Antibody substitutions against an Aquificota HEAT repeat protein

The target is a HEAT repeat domain-containing protein from Aquificota, possibly a single domain of it: MDFDDKLILGLKNPITQTRMFVIELIGRRRVEKAVEHLCQLARDSEDTYELVTIFNALHAIGAQGALECMKELADRKNNHILKKHIEQLLG

The starting binder is an antibody Fv: VH: EVQLVESGGGLVQPGGSLRLSCAASGFTSSNSSMHWVRQAPGKGLEWVASISSSGSSTYYADSVKGRFTISADTSKNTAYLQMNSLRAEDTAVYYCARQDYSINPRALYYWGQGTLVTVSS VL: DIQMTQSPSSLSASVGDRVTITCRASQSVYKVLAWYQQKPGKAPKLLIYSATTLQSGVPSRFSGSRSGTDFTLTISSLQPEDFATYYCQQLIDSPYTFGQGTKVEIK

Predicted complex (target, then binder):
Amino acid sequence: MDFDDKLILGLKNPITQTRMFVIELIGRRRVEKAVEHLCQLARDSEDTYELVTIFNALHAIGAQGALECMKELADRKNNHILKKHIEQLLG
Amino acid sequence: EVQLVESGGGLVQPGGSLRLSCAASGFTSSNSSMHWVRQAPGKGLEWVASISSSGSSTYYADSVKGRFTISADTSKNTAYLQMNSLRAEDTAVYYCARQDYSINPRALYYWGQGTLVTVSS
Amino acid sequence: DIQMTQSPSSLSASVGDRVTITCRASQSVYKVLAWYQQKPGKAPKLLIYSATTLQSGVPSRFSGSRSGTDFTLTISSLQPEDFATYYCQQLIDSPYTFGQGTKVEIK
Repeated sequence: MDFDDKLILGLKNPITQTRMFVIELIGRRRVEKAVEHLCQLARDSEDTYELVTIFNALHAIGAQGALECMKELADRKNNHILKKHIEQLLG
Repeated sequence: EVQLVESGGGLVQPGGSLRLSCAASGFTSSNSSMHWVRQAPGKGLEWVASISSSGSSTYYADSVKGRFTISADTSKNTAYLQMNSLRAEDTAVYYCARQDYSINPRALYYWGQGTLVTVSS
Repeated sequence: DIQMTQSPSSLSASVGDRVTITCRASQSVYKVLAWYQQKPGKAPKLLIYSATTLQSGVPSRFSGSRSGTDFTLTISSLQPEDFATYYCQQLIDSPYTFGQGTKVEIK
């Protein structure tokens, strides 16, 4: 199990501040294999700050699955802050 | 010097199979994706499939789902398109193209010269 | 699926003319749109990425703009070497669709 695999496990941490730090680190390291895990966390989350943090990480990774996920989630969630944020990142 | 070279095209009967290869050279970044784009004679460009740099994520056009499989061998810096159950409408020049997220994010900058696939009785 | 509707399908213009080509997305693609030039018998060549950013080595007479889901490729002063077919492509969501193309003929 490499360091990036351990980061992905950290996405399940129940302590929000720790989970936010893990999300940010995944983005900085551009961990492509974390994209689907980030997307699933975002699908399950209603926390606007967590969602914005996840979108920042997905944008930093930049892989096609990351952009598709961001668009899907922005379209589906009725969250005006998130919709404004994706426009700032992509548009 | 960055190059993409396609191979494996040819004449095949309907229902047959072909495997296309796209060999990449001169690339130093692993943060990219490989795409197959086809162009039927006298027609426009059609995106067919893509694969992430890690090989973990694959994407397909509806017209080829279940028949085509994209794959990659990172040790050979080569992507493949396995085409099964070929139909006449699959006749096209098949280009491989590369999206390099670190240089030209969200665009296909690098293109091969294409390989012709003809599906005909 | 996101449909990319390109207009016109073809046009004929004189050297020096200002040419505009429009691409409309059926839903938001943000700025994740590219423009390509393709000459007969050749692979496509990237002109513009992220809707408005000119690719290195592309002449400054080419430019891109966005208004919502409407995207425009402009050639400010058409040159003889600009005879080609032009395509837009969105890369926000699979399938990563192209417009149907615009053939530019020089009189």

Binder residues are marked VH or VL, and unmarked residues belong to the target. Numbering runs sequentially along each chain. All structures and binding outcomes here are computed rather than measured.

The site is largely helical. In the starting design, VH S52 and VH S53 hydrogen-bond to E32, VH Y101 lies against G62 and A63, and both chains meet Q64. VL I92 rests on L67 and K71, with VL D93 beside E68. Near the target's C-terminus, VL Y30 covers I86, E87 and L90, and VL R66 forms a salt bridge with E87.

Q: How is predicted binding affected by V to I at position 32 of VL?

A: It isn't, really. This CDR-L1 valine grazes L67, and isoleucine adds only a glancing touch on L90. VL Y30 gains contact with G91, but VL Q27 stops packing against K71 and VL I92 loses its backbone hydrogen bond with E68. The starting design remains the running best.

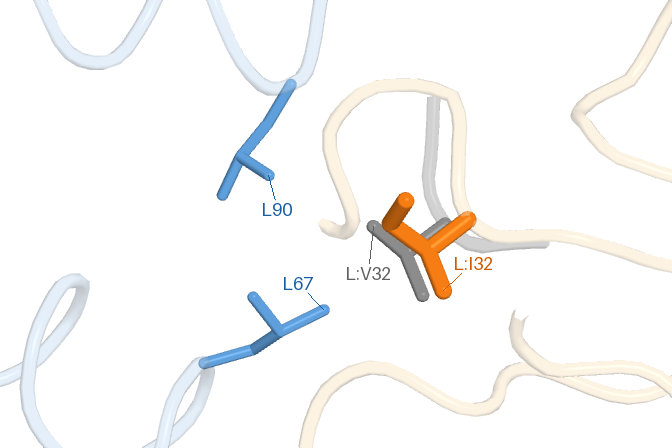
V to I at VL position 32, with the old side chain gray, the new one orange, and target L67 and L90 blue. In every panel, a dashed line is a polar contact in that particular model; only those that persist from model to model count as bonds in the text.

Q: Would the variant with Y to I at position 30 of VL be a stronger or a weaker candidate for binding the target?

A: Much weaker, the prediction suggests. The CDR-L1 tyrosine spreads across I86, E87 and L90, whereas the isoleucine variant cannot be placed reliably on the target. A short, branched side chain probably cannot cover the surface that the ring does. Tyrosine stays.

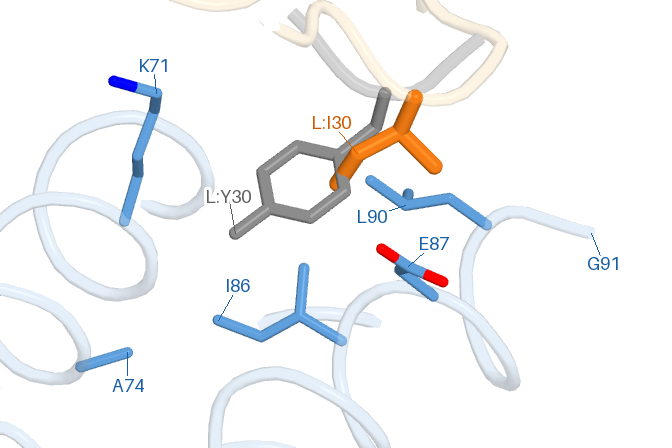
Y to I at VL position 30, with target residues including I86, E87 and L90.

Q: Is S to H at position 52 of VH expected to increase affinity for the target?

A: No; no real change is expected, and serine stays. In CDR-H2, histidine leans against E32 where serine hydrogen-bonds to it. The VH S53 bond to E32 also goes, while VH Y101 gains packing against Q64. These and other shifts appear to cancel.

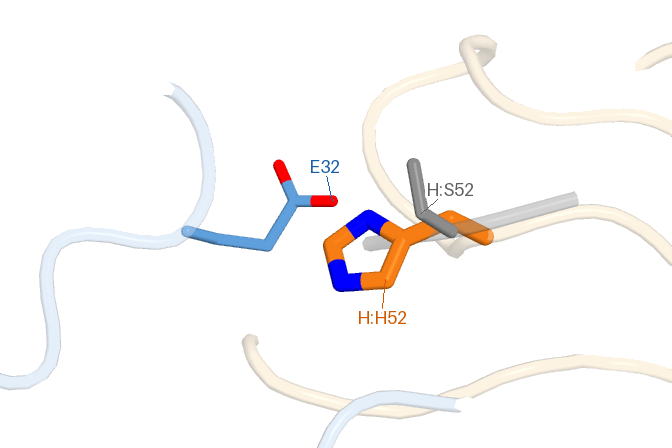
S to H at VH position 52, with target E32.

Q: Is the interaction with the target likely to be reinforced by L to F at position 91 of VL?

A: No, it is predicted to be badly undermined. The CDR-L3 leucine only brushes Q64 and L67, yet phenylalanine leaves no dependable model of the complex. Such light contacts do not explain the loss, though the ring may be too bulky here. Leucine stays.

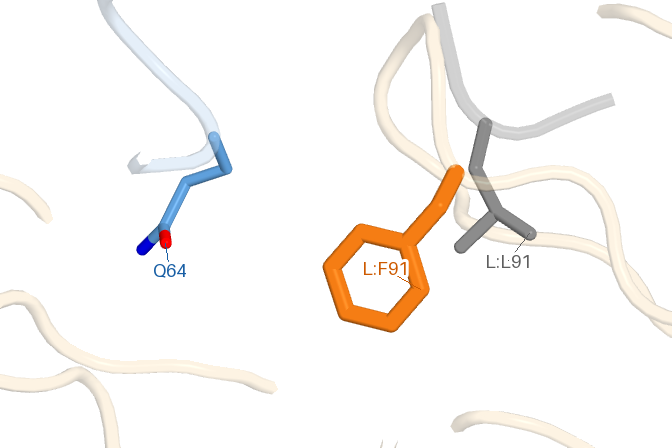
L to F at VL position 91, with target Q64.

Q: Does S to Y at position 28 of VL hurt binding?

A: No, it is predicted to help. Serine in CDR-L1 scarcely reaches K71 and E87, while tyrosine lies along E87 and hydrogen-bonds to it. A long ring tipped with a hydroxyl seems to suit this glutamate, outweighing the loss of VL Q27 packing against K71 and of the VL R66 bond to the G91 backbone. This variant becomes the running best.

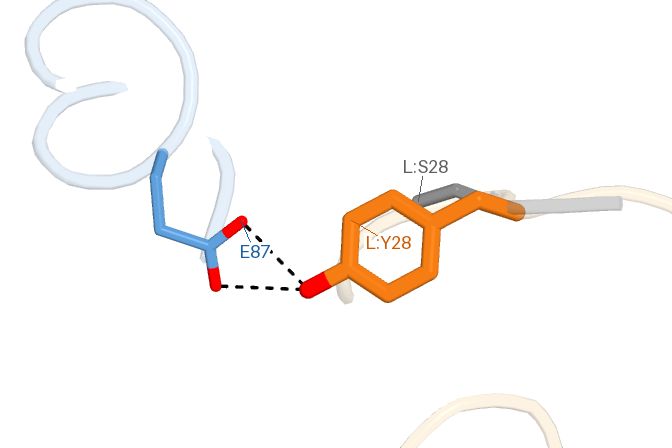
S to Y at VL position 28, with target E87.

Q: How is predicted binding affected by V to W at position 32 of VL?

A: Very negatively. Valine lightly touches L67 and L90, and with tryptophan the binder finds no convincing placement. Since isoleucine is tolerated, the space probably accepts a little extra bulk but not a double ring. Valine stays.

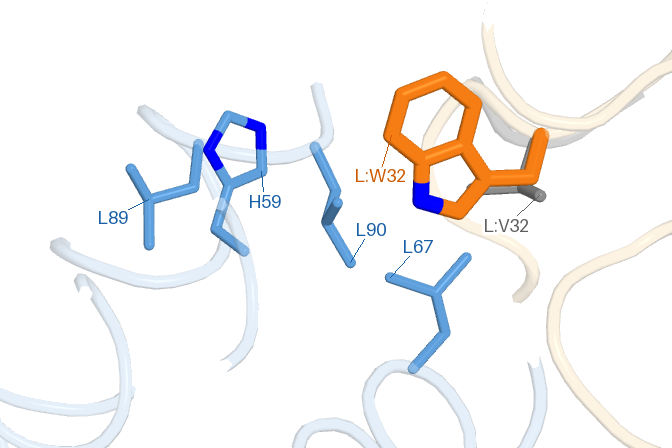
V to W at VL position 32, laid onto the earlier design's pose, with target H59, L67, L89 and L90.

Q: Would S to Y at position 57 of VH make a stronger or a weaker candidate?

A: Neither; it is modelled as equivalent. The CDR-H2 serine has no lasting contact, whereas tyrosine lies against E32, V35 and E36 and hydrogen-bonds to the backbones of E32 and E36. The contacts do not explain why this brings no benefit. The substitution is not kept.

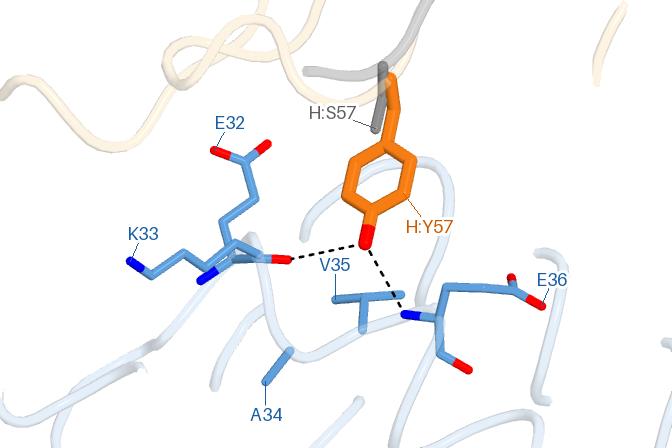
S to Y at VH position 57, with target E32 through E36.

Q: Are S to A at position 33 of VH, Y to S at position 28 of VL and L to P at position 91 of VL together expected to increase affinity?

A: No; a large decrease is expected, and none is kept. Beforehand, VH S33 grazes Q64, VL Y28 holds E87 and VL L91 grazes L67. Afterward, the bound arrangement is uncertain. Removing the tyrosine reverses an earlier gain and proline may distort CDR-L3, but the blame cannot be apportioned.

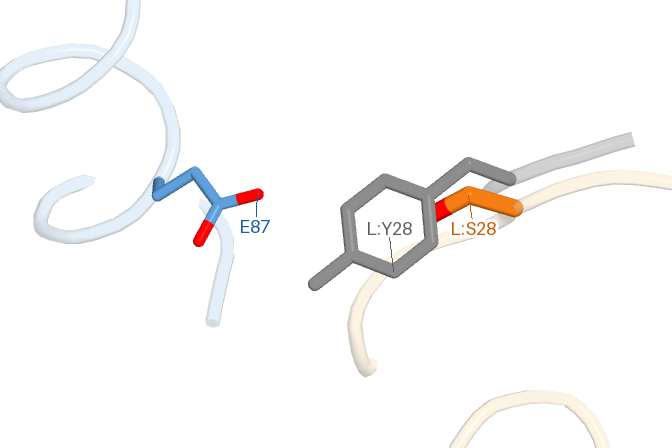
Y to S at VL position 28, with target E87.

Q: Is the interaction likely to be reinforced by Y to R at position 28 of VL?

A: No, it is predicted to be undermined. Arginine makes a salt bridge with E87 in place of tyrosine's hydrogen bond and packing. As serine also trails tyrosine, the ring's fit against E87 seems to matter more than an opposite charge. Tyrosine stays.

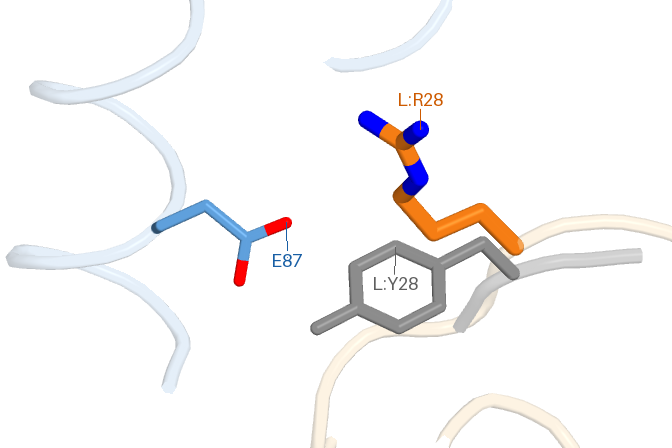
Y to R at VL position 28, with target E87.

Q: Does P to N at position 105 of VH hurt binding?

A: No, computed binding improves. Neither residue makes steady contact with the target from this CDR-H3 position. Elsewhere, VH S52 gains a hydrogen bond to E32 and VL Y96 settles against E68. The effect is presumably indirect, perhaps because the loop can adjust without proline's rigid ring. This becomes the running best.

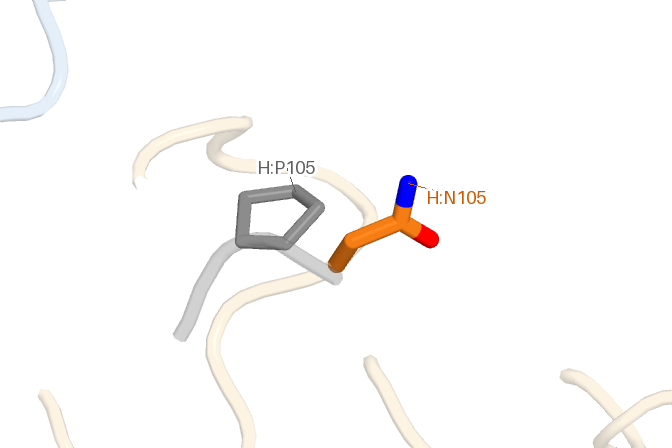
P to N at VH position 105, with no target residue near enough to draw.

Q: How is predicted binding affected by I to T at position 92 of VL?

A: Negatively. The CDR-L3 isoleucine rests on L67 and K71, but the smaller, more polar threonine keeps only L67. Despite some new packing elsewhere, the VL R66 salt bridge to E87 and hydrogen bonds to K71 and L90 disappear. A larger nonpolar group probably better spans the leucine and the lysine's hydrocarbon stem. Isoleucine stays.

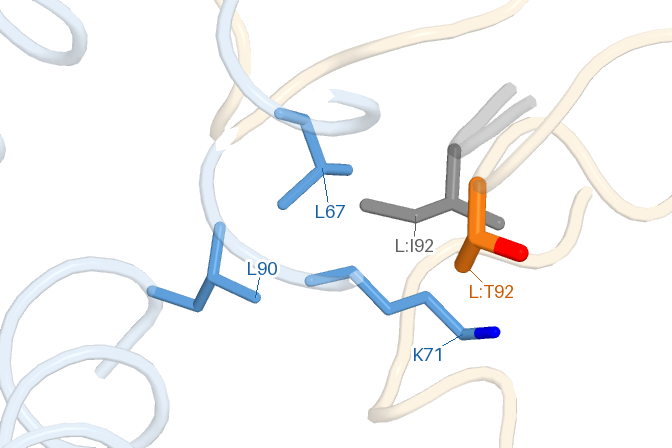
I to T at VL position 92, with target L67, K71 and L90.

Q: Would Y to R at position 30 of VL make a stronger or a weaker candidate?

A: Far weaker, by prediction. Tyrosine's packing over I86, E87 and L90 gives way to a complex too uncertain to interpret. Arginine could in principle pair with E87, but it fares as poorly as isoleucine, suggesting that this partly hydrophobic patch prefers an aromatic ring. Tyrosine stays.

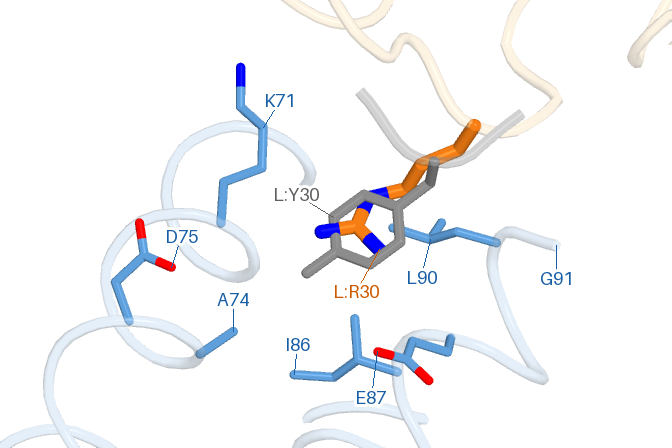
Y to R at VL position 30, with target residues including I86, E87 and L90.

Q: Is D to K at position 93 of VL expected to increase affinity?

A: Yes, an increase is expected. Aspartate in CDR-L3 presses a negative charge against E68. Lysine keeps the packing without forming a salt bridge, so relief of repulsion is the likely benefit. The VL Y28 backbone gains a hydrogen bond to K71 as VL Q27 loses its own, and VL Y96 lets go of E68. This becomes the running best.

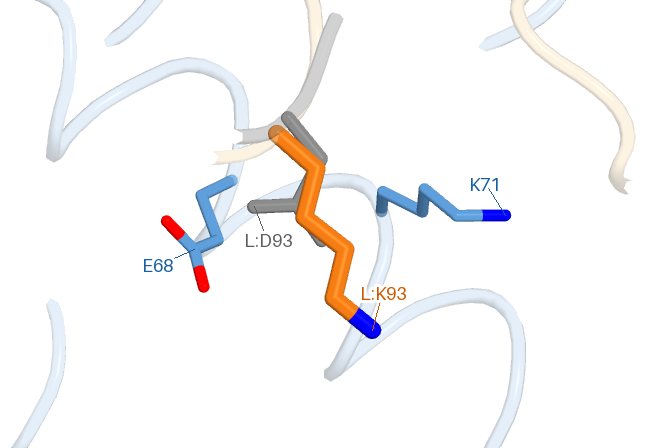
D to K at VL position 93, with target E68 and K71.

Q: Is the interaction likely to be reinforced by S to D at position 33, S to E at position 52 and Y to I at position 101, all in VH?

A: No, it is modelled as undermined, and none is kept. VH D33 lacks serine's hydrogen bond to Q64. VH E52 leaves E32, perhaps repelled, for Q64 and the G65 backbone. VH I101 loses the tyrosine's hold on G62 and A63. Other CDR-H3 residues gain contacts, apparently without compensating, and no single substitution can be blamed.

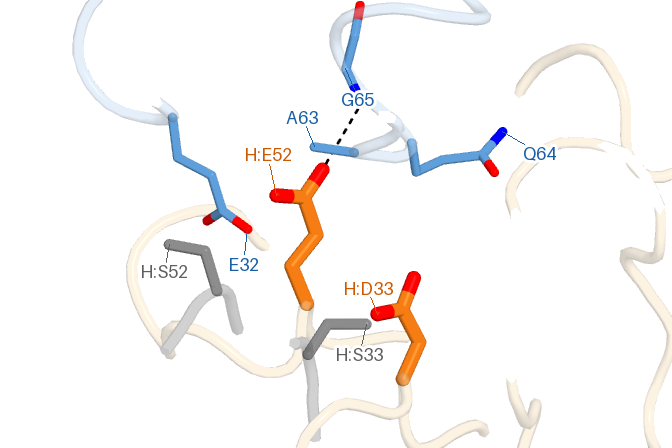
S to E at VH position 52 and S to D at VH position 33, with target E32, A63, Q64 and G65.

Q: Does S to N at position 102 of VH hurt binding?

A: No, predicted binding is essentially unchanged. The CDR-H3 serine just skims R30 and asparagine makes no persistent contact, so little seems to be at stake. Serine stays.

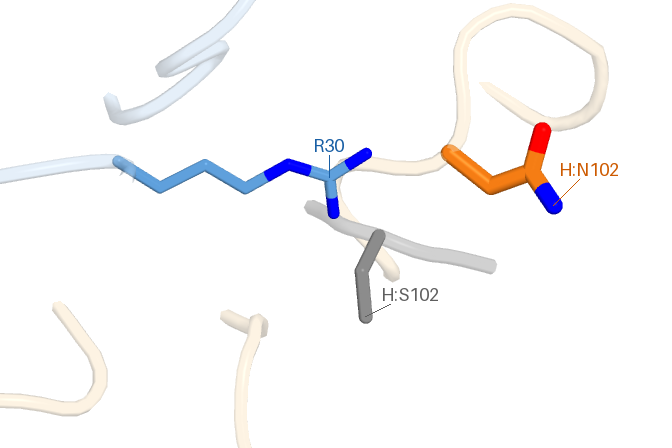
S to N at VH position 102, with target R30.

Q: How is predicted binding affected by combining S to G at position 54 of VH, K to H at position 93 of VL and Y to L at position 96 of VL?

A: Positively. Where lysine only rests on E68, VL H93 hydrogen-bonds to E68 and E72 and packs against both and K71. A ring that donates hydrogen bonds plausibly suits these glutamates. VL L96 preserves the packing against Q64, and VH G54 gives up a faint touch on E32. Elsewhere, VH Y101 engages E32 and VH N31 meets R30, while VH S33 loses its bond to Q64. No substitution can be credited alone, and all three enter the running best.

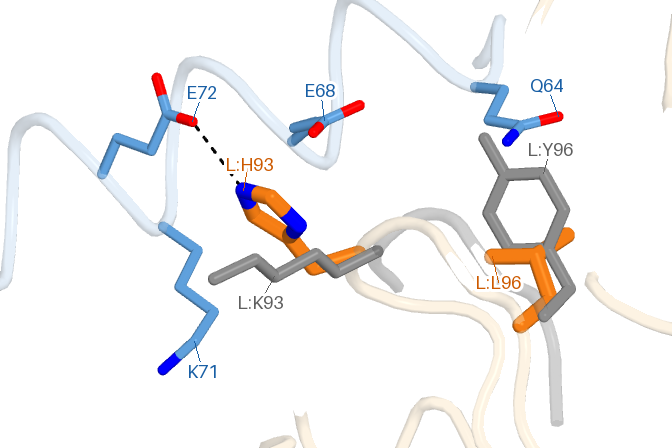
K to H at VL position 93 and Y to L at VL position 96, with target Q64, E68, K71 and E72.

Q: Would S to G at position 30 of VH make a stronger or a weaker candidate?

A: Neither; the predictions are about level. The CDR-H1 serine's slight contact with E32 vanishes, as do VH N31 packing against R30 and the VH Y101 hydrogen bond to E32. These contacts therefore seem dispensable. Serine stays.

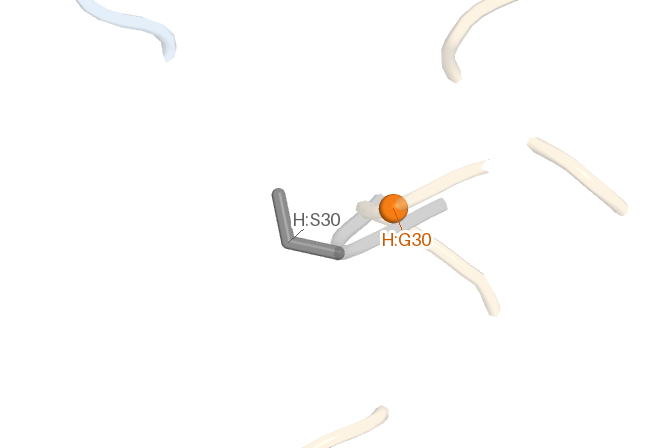
S to G at VH position 30, with no target residue near enough to draw.

Q: Are N to L at position 31 of VH, Y to R at position 101 of VH and I to G at position 92 of VL together expected to increase affinity?

A: No; a steep decrease is expected, and none is kept. In the running best, VH N31 meets R30, VH Y101 covers E32, G62 and A63, and VL I92 spans L67 and K71. The variant has no trustworthy bound structure. Glycine may remove packing that the threonine variant suggests is useful, but the effects cannot be separated.

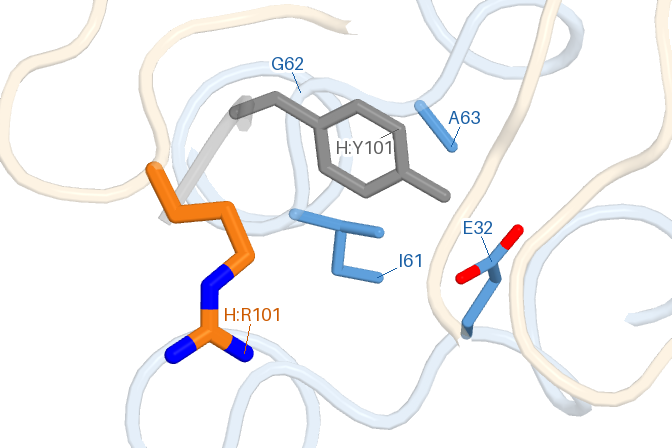
Y to R at VH position 101, laid onto the earlier design's pose, with target E32, I61, G62 and A63.

The overall best design carries VH G54, VH N105, VL Y28, VL H93 and VL L96. It is predicted to bind far better than the start, with a confidently modelled interface.

Its sequence is: VH: EVQLVESGGGLVQPGGSLRLSCAASGFTSSNSSMHWVRQAPGKGLEWVASISSGGSSTYYADSVKGRFTISADTSKNTAYLQMNSLRAEDTAVYYCARQDYSINNRALYYWGQGTLVTVSS VL: DIQMTQSPSSLSASVGDRVTITCRASQYVYKVLAWYQQKPGKAPKLLIYSATTLQSGVPSRFSGSRSGTDFTLTISSLQPEDFATYYCQQLIHSPLTFGQGTKVEIK

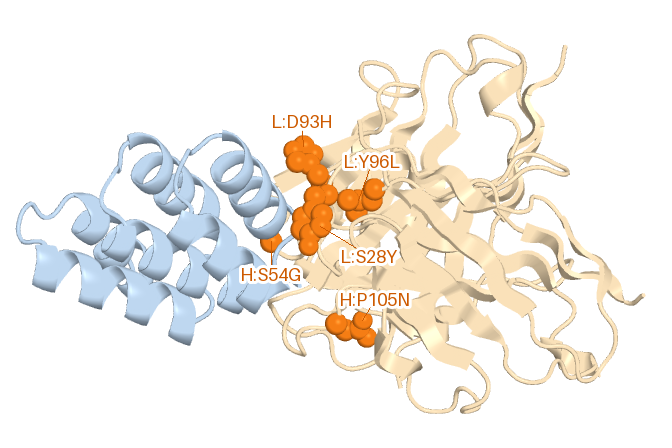
The whole final complex, with the target pale blue, the binder pale orange and side chains that differ from the start as orange spheres.

The predictions favor tyrosine at VL 30 over I86, E87 and L90, tyrosine at VL 28 along E87, and a nonpolar side chain such as isoleucine at VL 92 across L67 and K71. Beside E68, they favor removing the negative charge at VL 93, with lysine or, alongside VH G54 and VL L96, histidine. In CDR-H3 they prefer asparagine to proline at VH 105. The best design also retains VH Y101 over G62 and A63, though that residue is only tested in combinations.

The predictions disfavor bulky rings at VL 32 and VL 91, even though the original residues there hardly meet the target. They also disfavor shrinking VL 92, or trading either CDR-L1 tyrosine for arginine. Around E87, this target appears to reward aromatic packing more than an added opposite charge.